Side-chain changes in a minibinder against a STAS domain protein

The target is a STAS domain-containing protein from Pirellulaceae, and the sequence here may be just one domain of it.

Target sequence: MVNILRKREVTVIEFGNEYDSLDETNLGKTSQQLIEVAKHADPPLVIFDLTSTRYFGSYFIQFLIRTWKLVKKRNGRLVLVGLDDPCLSVLRRSKIDSLWERFATTDEAVANLLGEAS

Starting binder sequence: SEAEKAARKAANDAEEEMLLQRSDKALKQIAKYERLIFEVRKKGLGGDRKLLEYYIRKHKYHADKFLLAIKGLIENDKNQ

Folding the sequences together gives this model.
Amino acid sequence: MVNILRKREVTVIEFGNEYDSLDETNLGKTSQQLIEVAKHADPPLVIFDLTSTRYFGSYFIQFLIRTWKLVKKRNGRLVLVGLDDPCLSVLRRSKIDSLWERFATTDEAVANLLGEAS
Amino acid sequence: SEAEKAARKAANDAEEEMLLQRSDKALKQIAKYERLIFEVRKKGLGGDRKLLEYYIRKHKYHADKFLLAIKGLIENDKNQ
């Protein structure tokens, strides 16, 4: 199950532990809803919480890119939380790992997105 | 000039849409060949090895096209 949460002003998309593989079967019906959430997030500050994710492939990569570009067009930011080493390796092999800031916890990500590091 | 900026933005937006559509098409082909590979492997020892090799090649071809489209989207973003 995917959970949509709000932490302070930040929108958090939490991918549940029943989705240890983020593919079309597990995300297909939900992905359009999530794109609409990111498109209308206000402020356009979005966290993908991947703490429970153990694998993703091309479907999730396209979904991530689409969501990221929608958020960027609104002068927002999308960041990743809880990315494990196998999943990071997928991004590295595709040479896209540097596109998104990564944080260990949602609290760290929220603080950064709200400018508490400035 | 403002006219040159507007033309560049329109070209970038059109390229973005084309690349999104290409990535979408590649994803559908990846899913197709994943299903075909699964069906052949399900037969075990009765599976057609030449057909399996063909499906694996087609899967890789579309996976490579997908990554090219993704890389294009990333480059398009840098040009904005």

The site is mostly helical and has two parts. One runs from target S58 to K73 and includes Q62, the hydrophobic I61 and I65, and the basic R66, K69 and K72. The other comprises target R93, S94, the loop residue K95, I96 and L99. The 80-residue binder faces the site with two helices.

All structures and binding changes here are computed predictions, unconfirmed by measurement. Each trial is compared with the baseline, meaning the best design so far. Residues belong to the binder unless marked as the target's.

Trial 1 is I70H/K71Y, and its predicted classification is strongly affinity-reducing. In the baseline, I70 on the second helix rests against target I65, while K71 has no lasting contact. The variant cannot be placed on the target with confidence. Putting polar histidine into a hydrophobic contact is a plausible cause, although the tyrosine may also contribute.

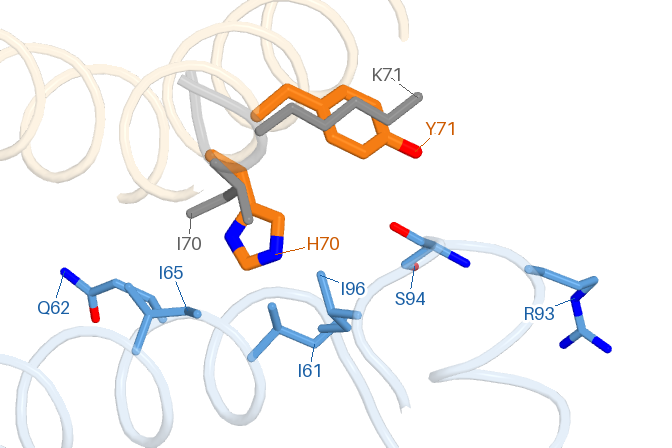
I70H/K71Y near target I61, Q62, I65, R93, S94 and I96, with old side chains in gray, new ones in orange and target residues in blue. Only one of the repeated predictions is pictured each time, with dashes for its possible hydrogen bonds; the description keeps to bonds found in a majority of the models.

In trial 2, S23Q/L67V is predicted to leave the binder less able to bind. S23 on the first helix hydrogen-bonds to target Q62, and L67 on the second only grazes target S94. No reliable bound arrangement emerges for the variant. Glutamine may be too long to reproduce the serine's bond, and valine suits helices less well than leucine, but the two effects cannot be separated.

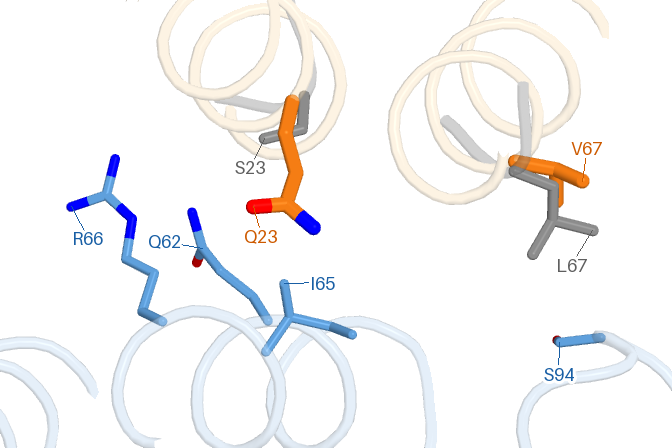
S23Q/L67V with target Q62, I65, R66 and S94.

Trial 3 places I30R in the baseline, and modelled binding shifts very unfavorably. I30, on the first helix, makes only marginal contact with target S58, yet the arginine variant has no dependable placement. That contact does not explain so large a loss. Perhaps a long, positive side chain is hard to accommodate near this basic site.

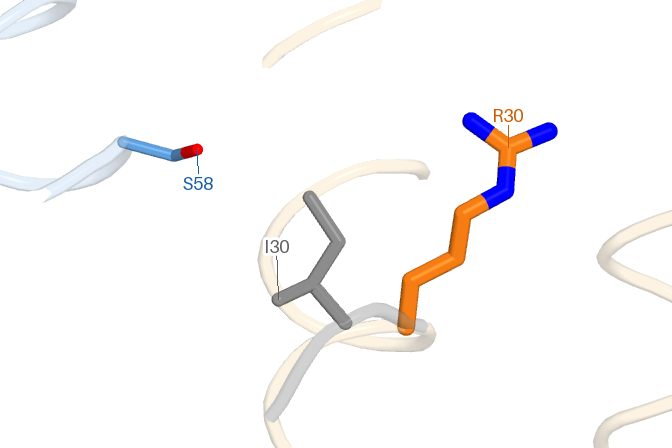
I30R beside target S58, with the variant laid onto the earlier design's pose.

If we introduce F66S in trial 4, we can expect looser binding. The ring of F66, on the second helix, lies against target S58, I61 and Q62, and with serine there the binder's position becomes uncertain. A small polar group probably cannot replace that nonpolar surface. The starting design remains the baseline.

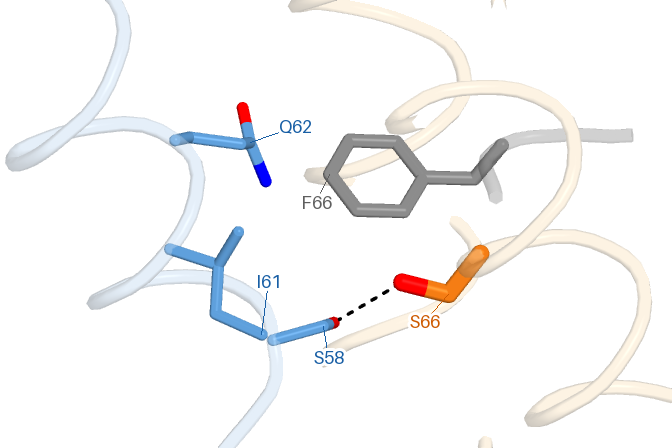
F66S with target S58, I61 and Q62.

Trial 5, L67Q/I74M, is classed by the prediction as affinity-enhancing. Where leucine only brushed target S94, Q67 hydrogen-bonds to that residue's backbone and leans on target K95. Further along the second helix, I74 had packed against target I96 and L99, whereas M74 just reaches the latter.

The binder also moves. D13 and E17 gain salt bridges to target K73 and R66, respectively, and D24 meets target Q62. Meanwhile S23 loses its hydrogen bond, and L27 leaves target S58 and Y59. An amide pairing with exposed backbone is an appealing explanation, but neither substitution is tested alone. Both are carried forward.

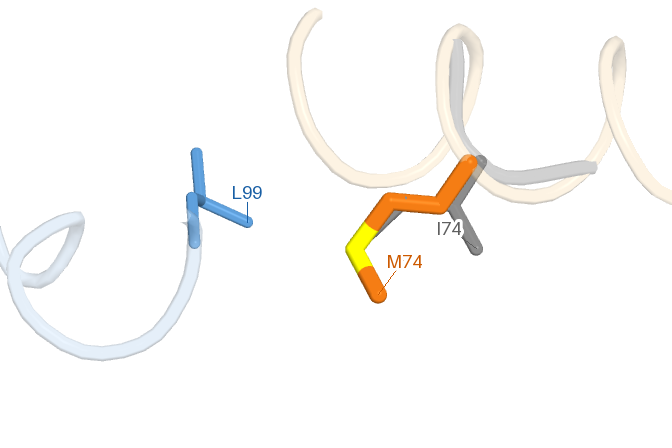
I74M beside target L99, with the old binder laid onto the new pose.

The K28L/L73G variant of trial 6 is expected to be far less able to bind. K28 on the first helix hardly meets target Q62, but L73 on the second packs against target K69 and makes a backbone hydrogen bond with it. The variant has no trustworthy bound structure. Glycine removes the packing side chain and tends to loosen helices, which could account for the loss, though K28L may share the blame.

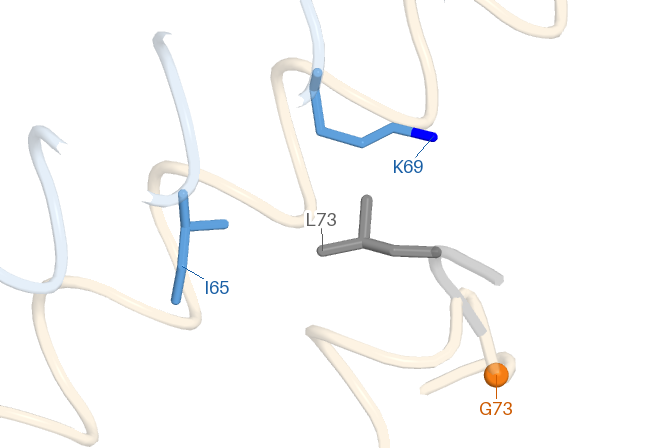
L73G with target I65 and K69, the variant overlaid on the earlier design's pose.

In trial 7, L20W/A31H, when placed in the baseline, leaves predicted binding about where it was. Both positions are on the first helix. L20 touches target R66, while the larger W20 spreads across target Q62, I65, R66 and K69. H31 gives up alanine's faint contact with target S58.

The binder shifts, restoring the S23 bond to target Q62 and the L27 contacts with target S58 and Y59. However, salt bridges from D13, E16 and E17 to target K73, K69 and R66 disappear. Added packing seems to be offset by lost charge pairing, and the substitutions are not kept.

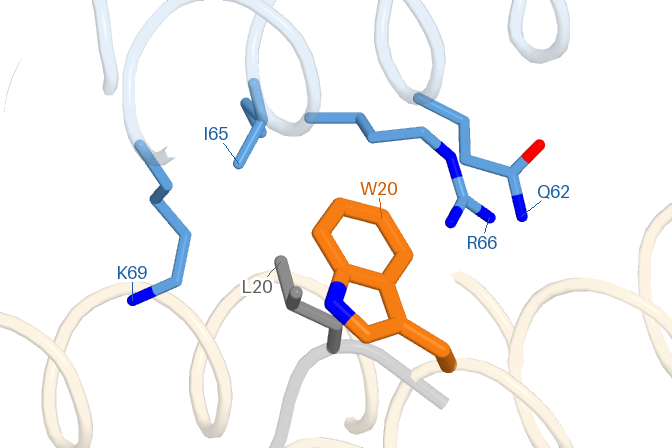
L20W with target Q62, I65, R66 and K69.

If we introduce L27Y in trial 8, the prediction is much looser binding. L27 sits against target I61 and Q62, and the tyrosine variant finds no convincing position on the target. Since this is a single substitution, it suggests that the space fits leucine but not a longer, rigid ring tipped with a hydroxyl.

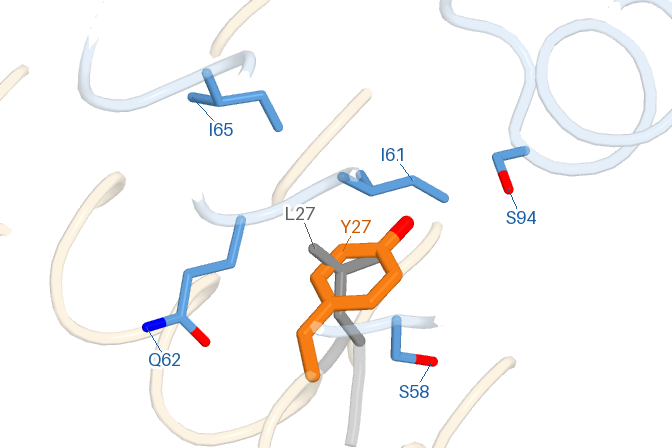
L27Y with target S58, I61, Q62, I65 and S94.

Trial 9 is D13G/E34A, and its computed classification is strongly affinity-reducing. These first-helix acids form salt bridges in the baseline, D13 with target K73 and E34 with target R93. Without them the binding arrangement is unresolved. Losing attraction to a basic surface is a likely reason, and glycine may also weaken the helix, but the share of each substitution is unknown.

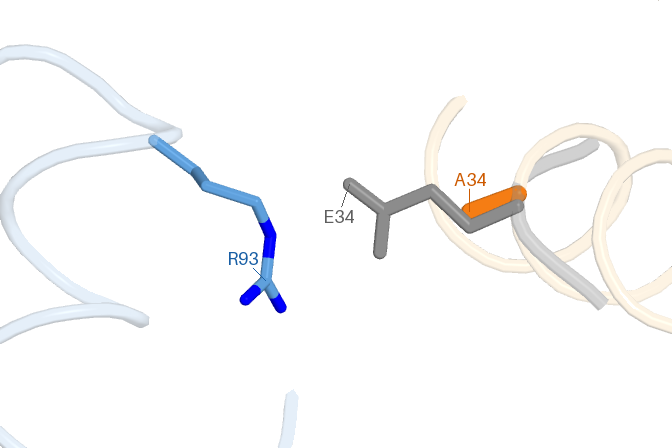
E34A beside target R93, with the variant laid onto the earlier design's pose.

In trial 10, A63V is predicted to leave the binder better able to bind. A63 on the second helix has no consistent contact, whereas valine reaches target K95. Elsewhere, E34 adds packing against target R93, Q67 gains a hydrogen bond to the backbone of target K95, and N76 gains one to target K69. Lysine has a long nonpolar stem, so a slightly larger hydrophobic neighbor may seat the helix more snugly. A63V joins the baseline.

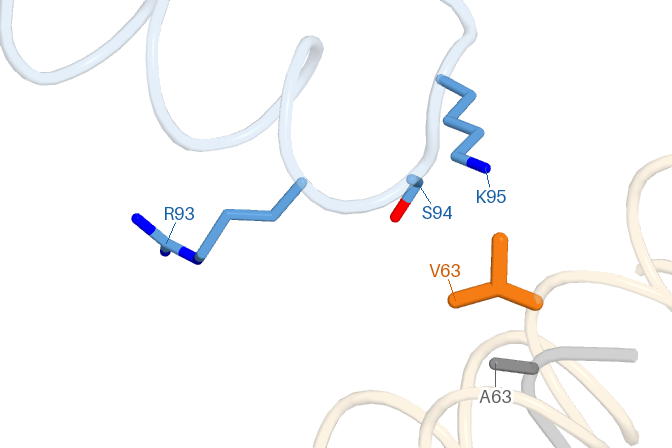
A63V with target R93, S94 and K95.

Trial 11 puts E34D into that baseline and leaves modelled binding essentially unchanged. Glutamate both packs against target R93 and forms a salt bridge with it, while the shorter aspartate keeps only the bridge. Charge appears to matter more than length here. The baseline retains E34.

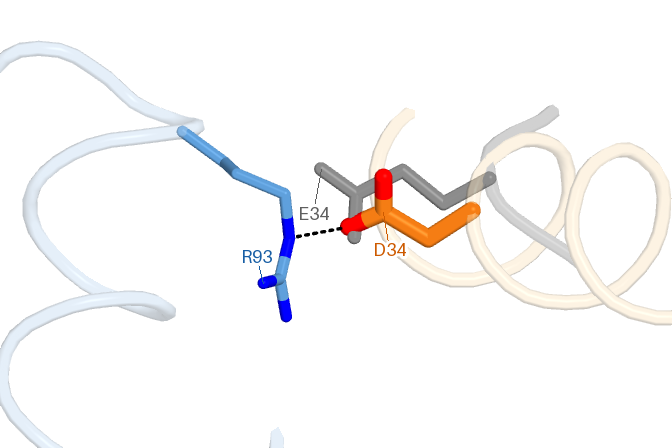
E34D with target R93.

If we introduce I30K in trial 12, we should expect far looser binding. I30 now lightly touches target S94, and the lysine variant cannot be positioned reliably. The direct contact again explains little. With both arginine and lysine faring badly, possible causes include repulsion from target R93 and K95 or disturbed packing within the binder itself.

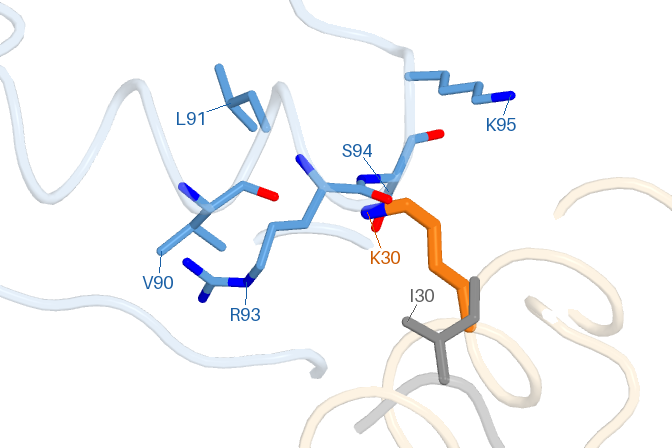
I30K with target V90, L91, R93, S94 and K95, the variant overlaid on the earlier design's pose.

Trial 13, E34D/F66L, is predicted to be affinity-enhancing. D34 keeps both the salt bridge and the packing with target R93. F66, which by now lies against target I65, S94 and I96, becomes a leucine resting on target I96 alone, and V63 gains contact with target S94. Because E34D was neutral by itself in the same baseline, the gain probably comes from F66L, alone or together with the aspartate. The smaller hydrophobic side chain may let this part of the helix settle closer. Both substitutions are carried forward.

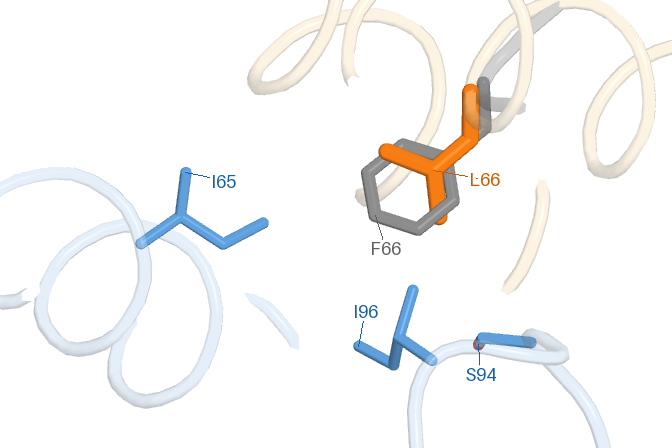
F66L with target I65, S94 and I96.

The D34S/L73K variant of trial 14 is expected to be much less able to bind. S34 loses the salt bridge and only skims target R93, and K73 keeps neither the packing nor the backbone hydrogen bond with target K69. As the binder shifts, E16 leaves target K69 and K73 to pair with target R66, D24 trades its bridge to target R66 for a hydrogen bond to target Q62, and L19 meets target K69. These new contacts apparently fail to make up for losses on both parts of the site. K73 may also be repelled by the target's lysines, though neither substitution is isolated.

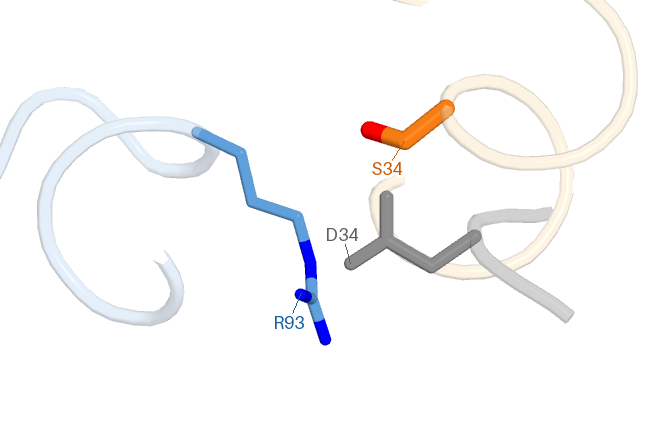
D34S with target R93.

In trial 15, V63A/L66V, when placed in the baseline, shifts computed binding unfavorably. A63 still packs against target S94 and K95, but V66 only grazes target S94 and I96, where leucine sat firmly against the latter. Q67 loses its hydrogen bond to target S94, and L73 and N76 lose theirs to target K69. I30 gains packing with target S94 and D64 a salt bridge with target K95, but K60 brings a like charge near that lysine. Shrinking both side chains may leave the helix poorly supported, and the pair is set aside.

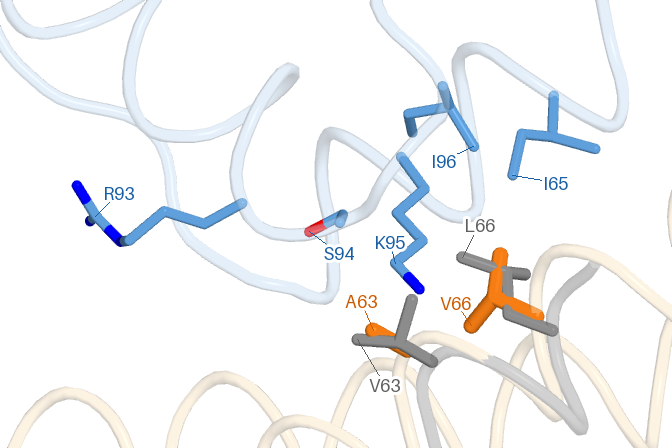
V63A/L66V with target I65, R93, S94, K95 and I96.

If we introduce M18I/Q67N in trial 16, predicted binding holds roughly steady. Position 18, on the first helix, makes no stable target contact with either side chain. Q67 hydrogen-bonds to the backbone of target S94 and K95, while the shorter N67 keeps only the bond to target S94, which may be sufficient. The baseline is unchanged.

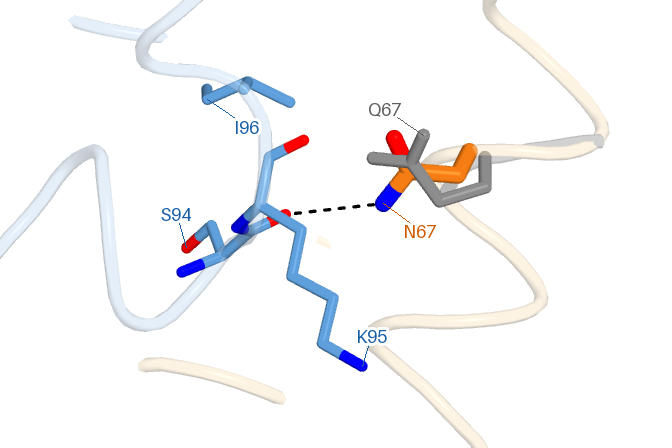
Q67N with target S94, K95 and I96.

The best design overall is the one from trial 13, which carries E34D/A63V/F66L/L67Q/I74M relative to the start. It is predicted to bind far better than the starting design, and its interface is modelled with confidence.

Final binder sequence: SEAEKAARKAANDAEEEMLLQRSDKALKQIAKYDRLIFEVRKKGLGGDRKLLEYYIRKHKYHVDKLQLAIKGLMENDKNQ

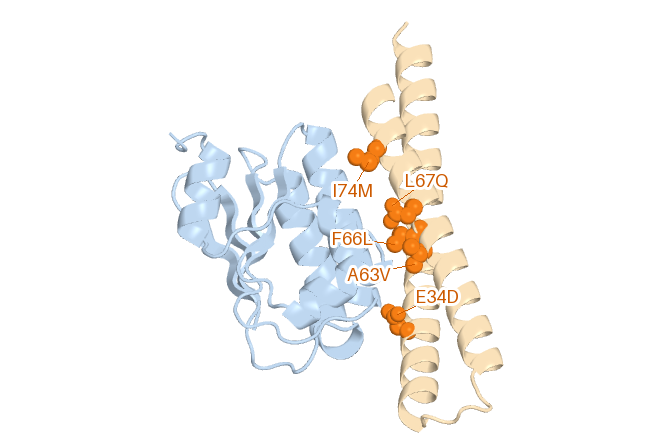
The whole final complex, with the target in pale blue, the binder in pale orange and side chains that differ from the start as orange spheres.

For this target, the predictions favor acidic side chains facing the basic residues: E16 with target K73, E17 and D24 with target R66, D77 with target K69 and K72, and either aspartate or glutamate at 34 with target R93. They also favor an amide at 67, glutamine or asparagine, directed at the backbone around target S94, while N76 supplies a hydrogen bond to target K69.

Among these polar contacts, the favored packing comes from medium-sized aliphatic residues: L27 on target I61 and Q62, V63 on target S94 and K95, L66 on target I96, I70 on target L99 and L73 on target K69. More bulk is not automatically useful, since tryptophan at 20, tried alongside A31H, brings no predicted gain. The predictions argue directly against positive charge at 30, tyrosine at 27 and serine at 66. On the weaker evidence of paired substitutions, they also discourage removing the acid at 34, shrinking 63 and 66 together, placing histidine at 70, or replacing L73 with glycine or lysine.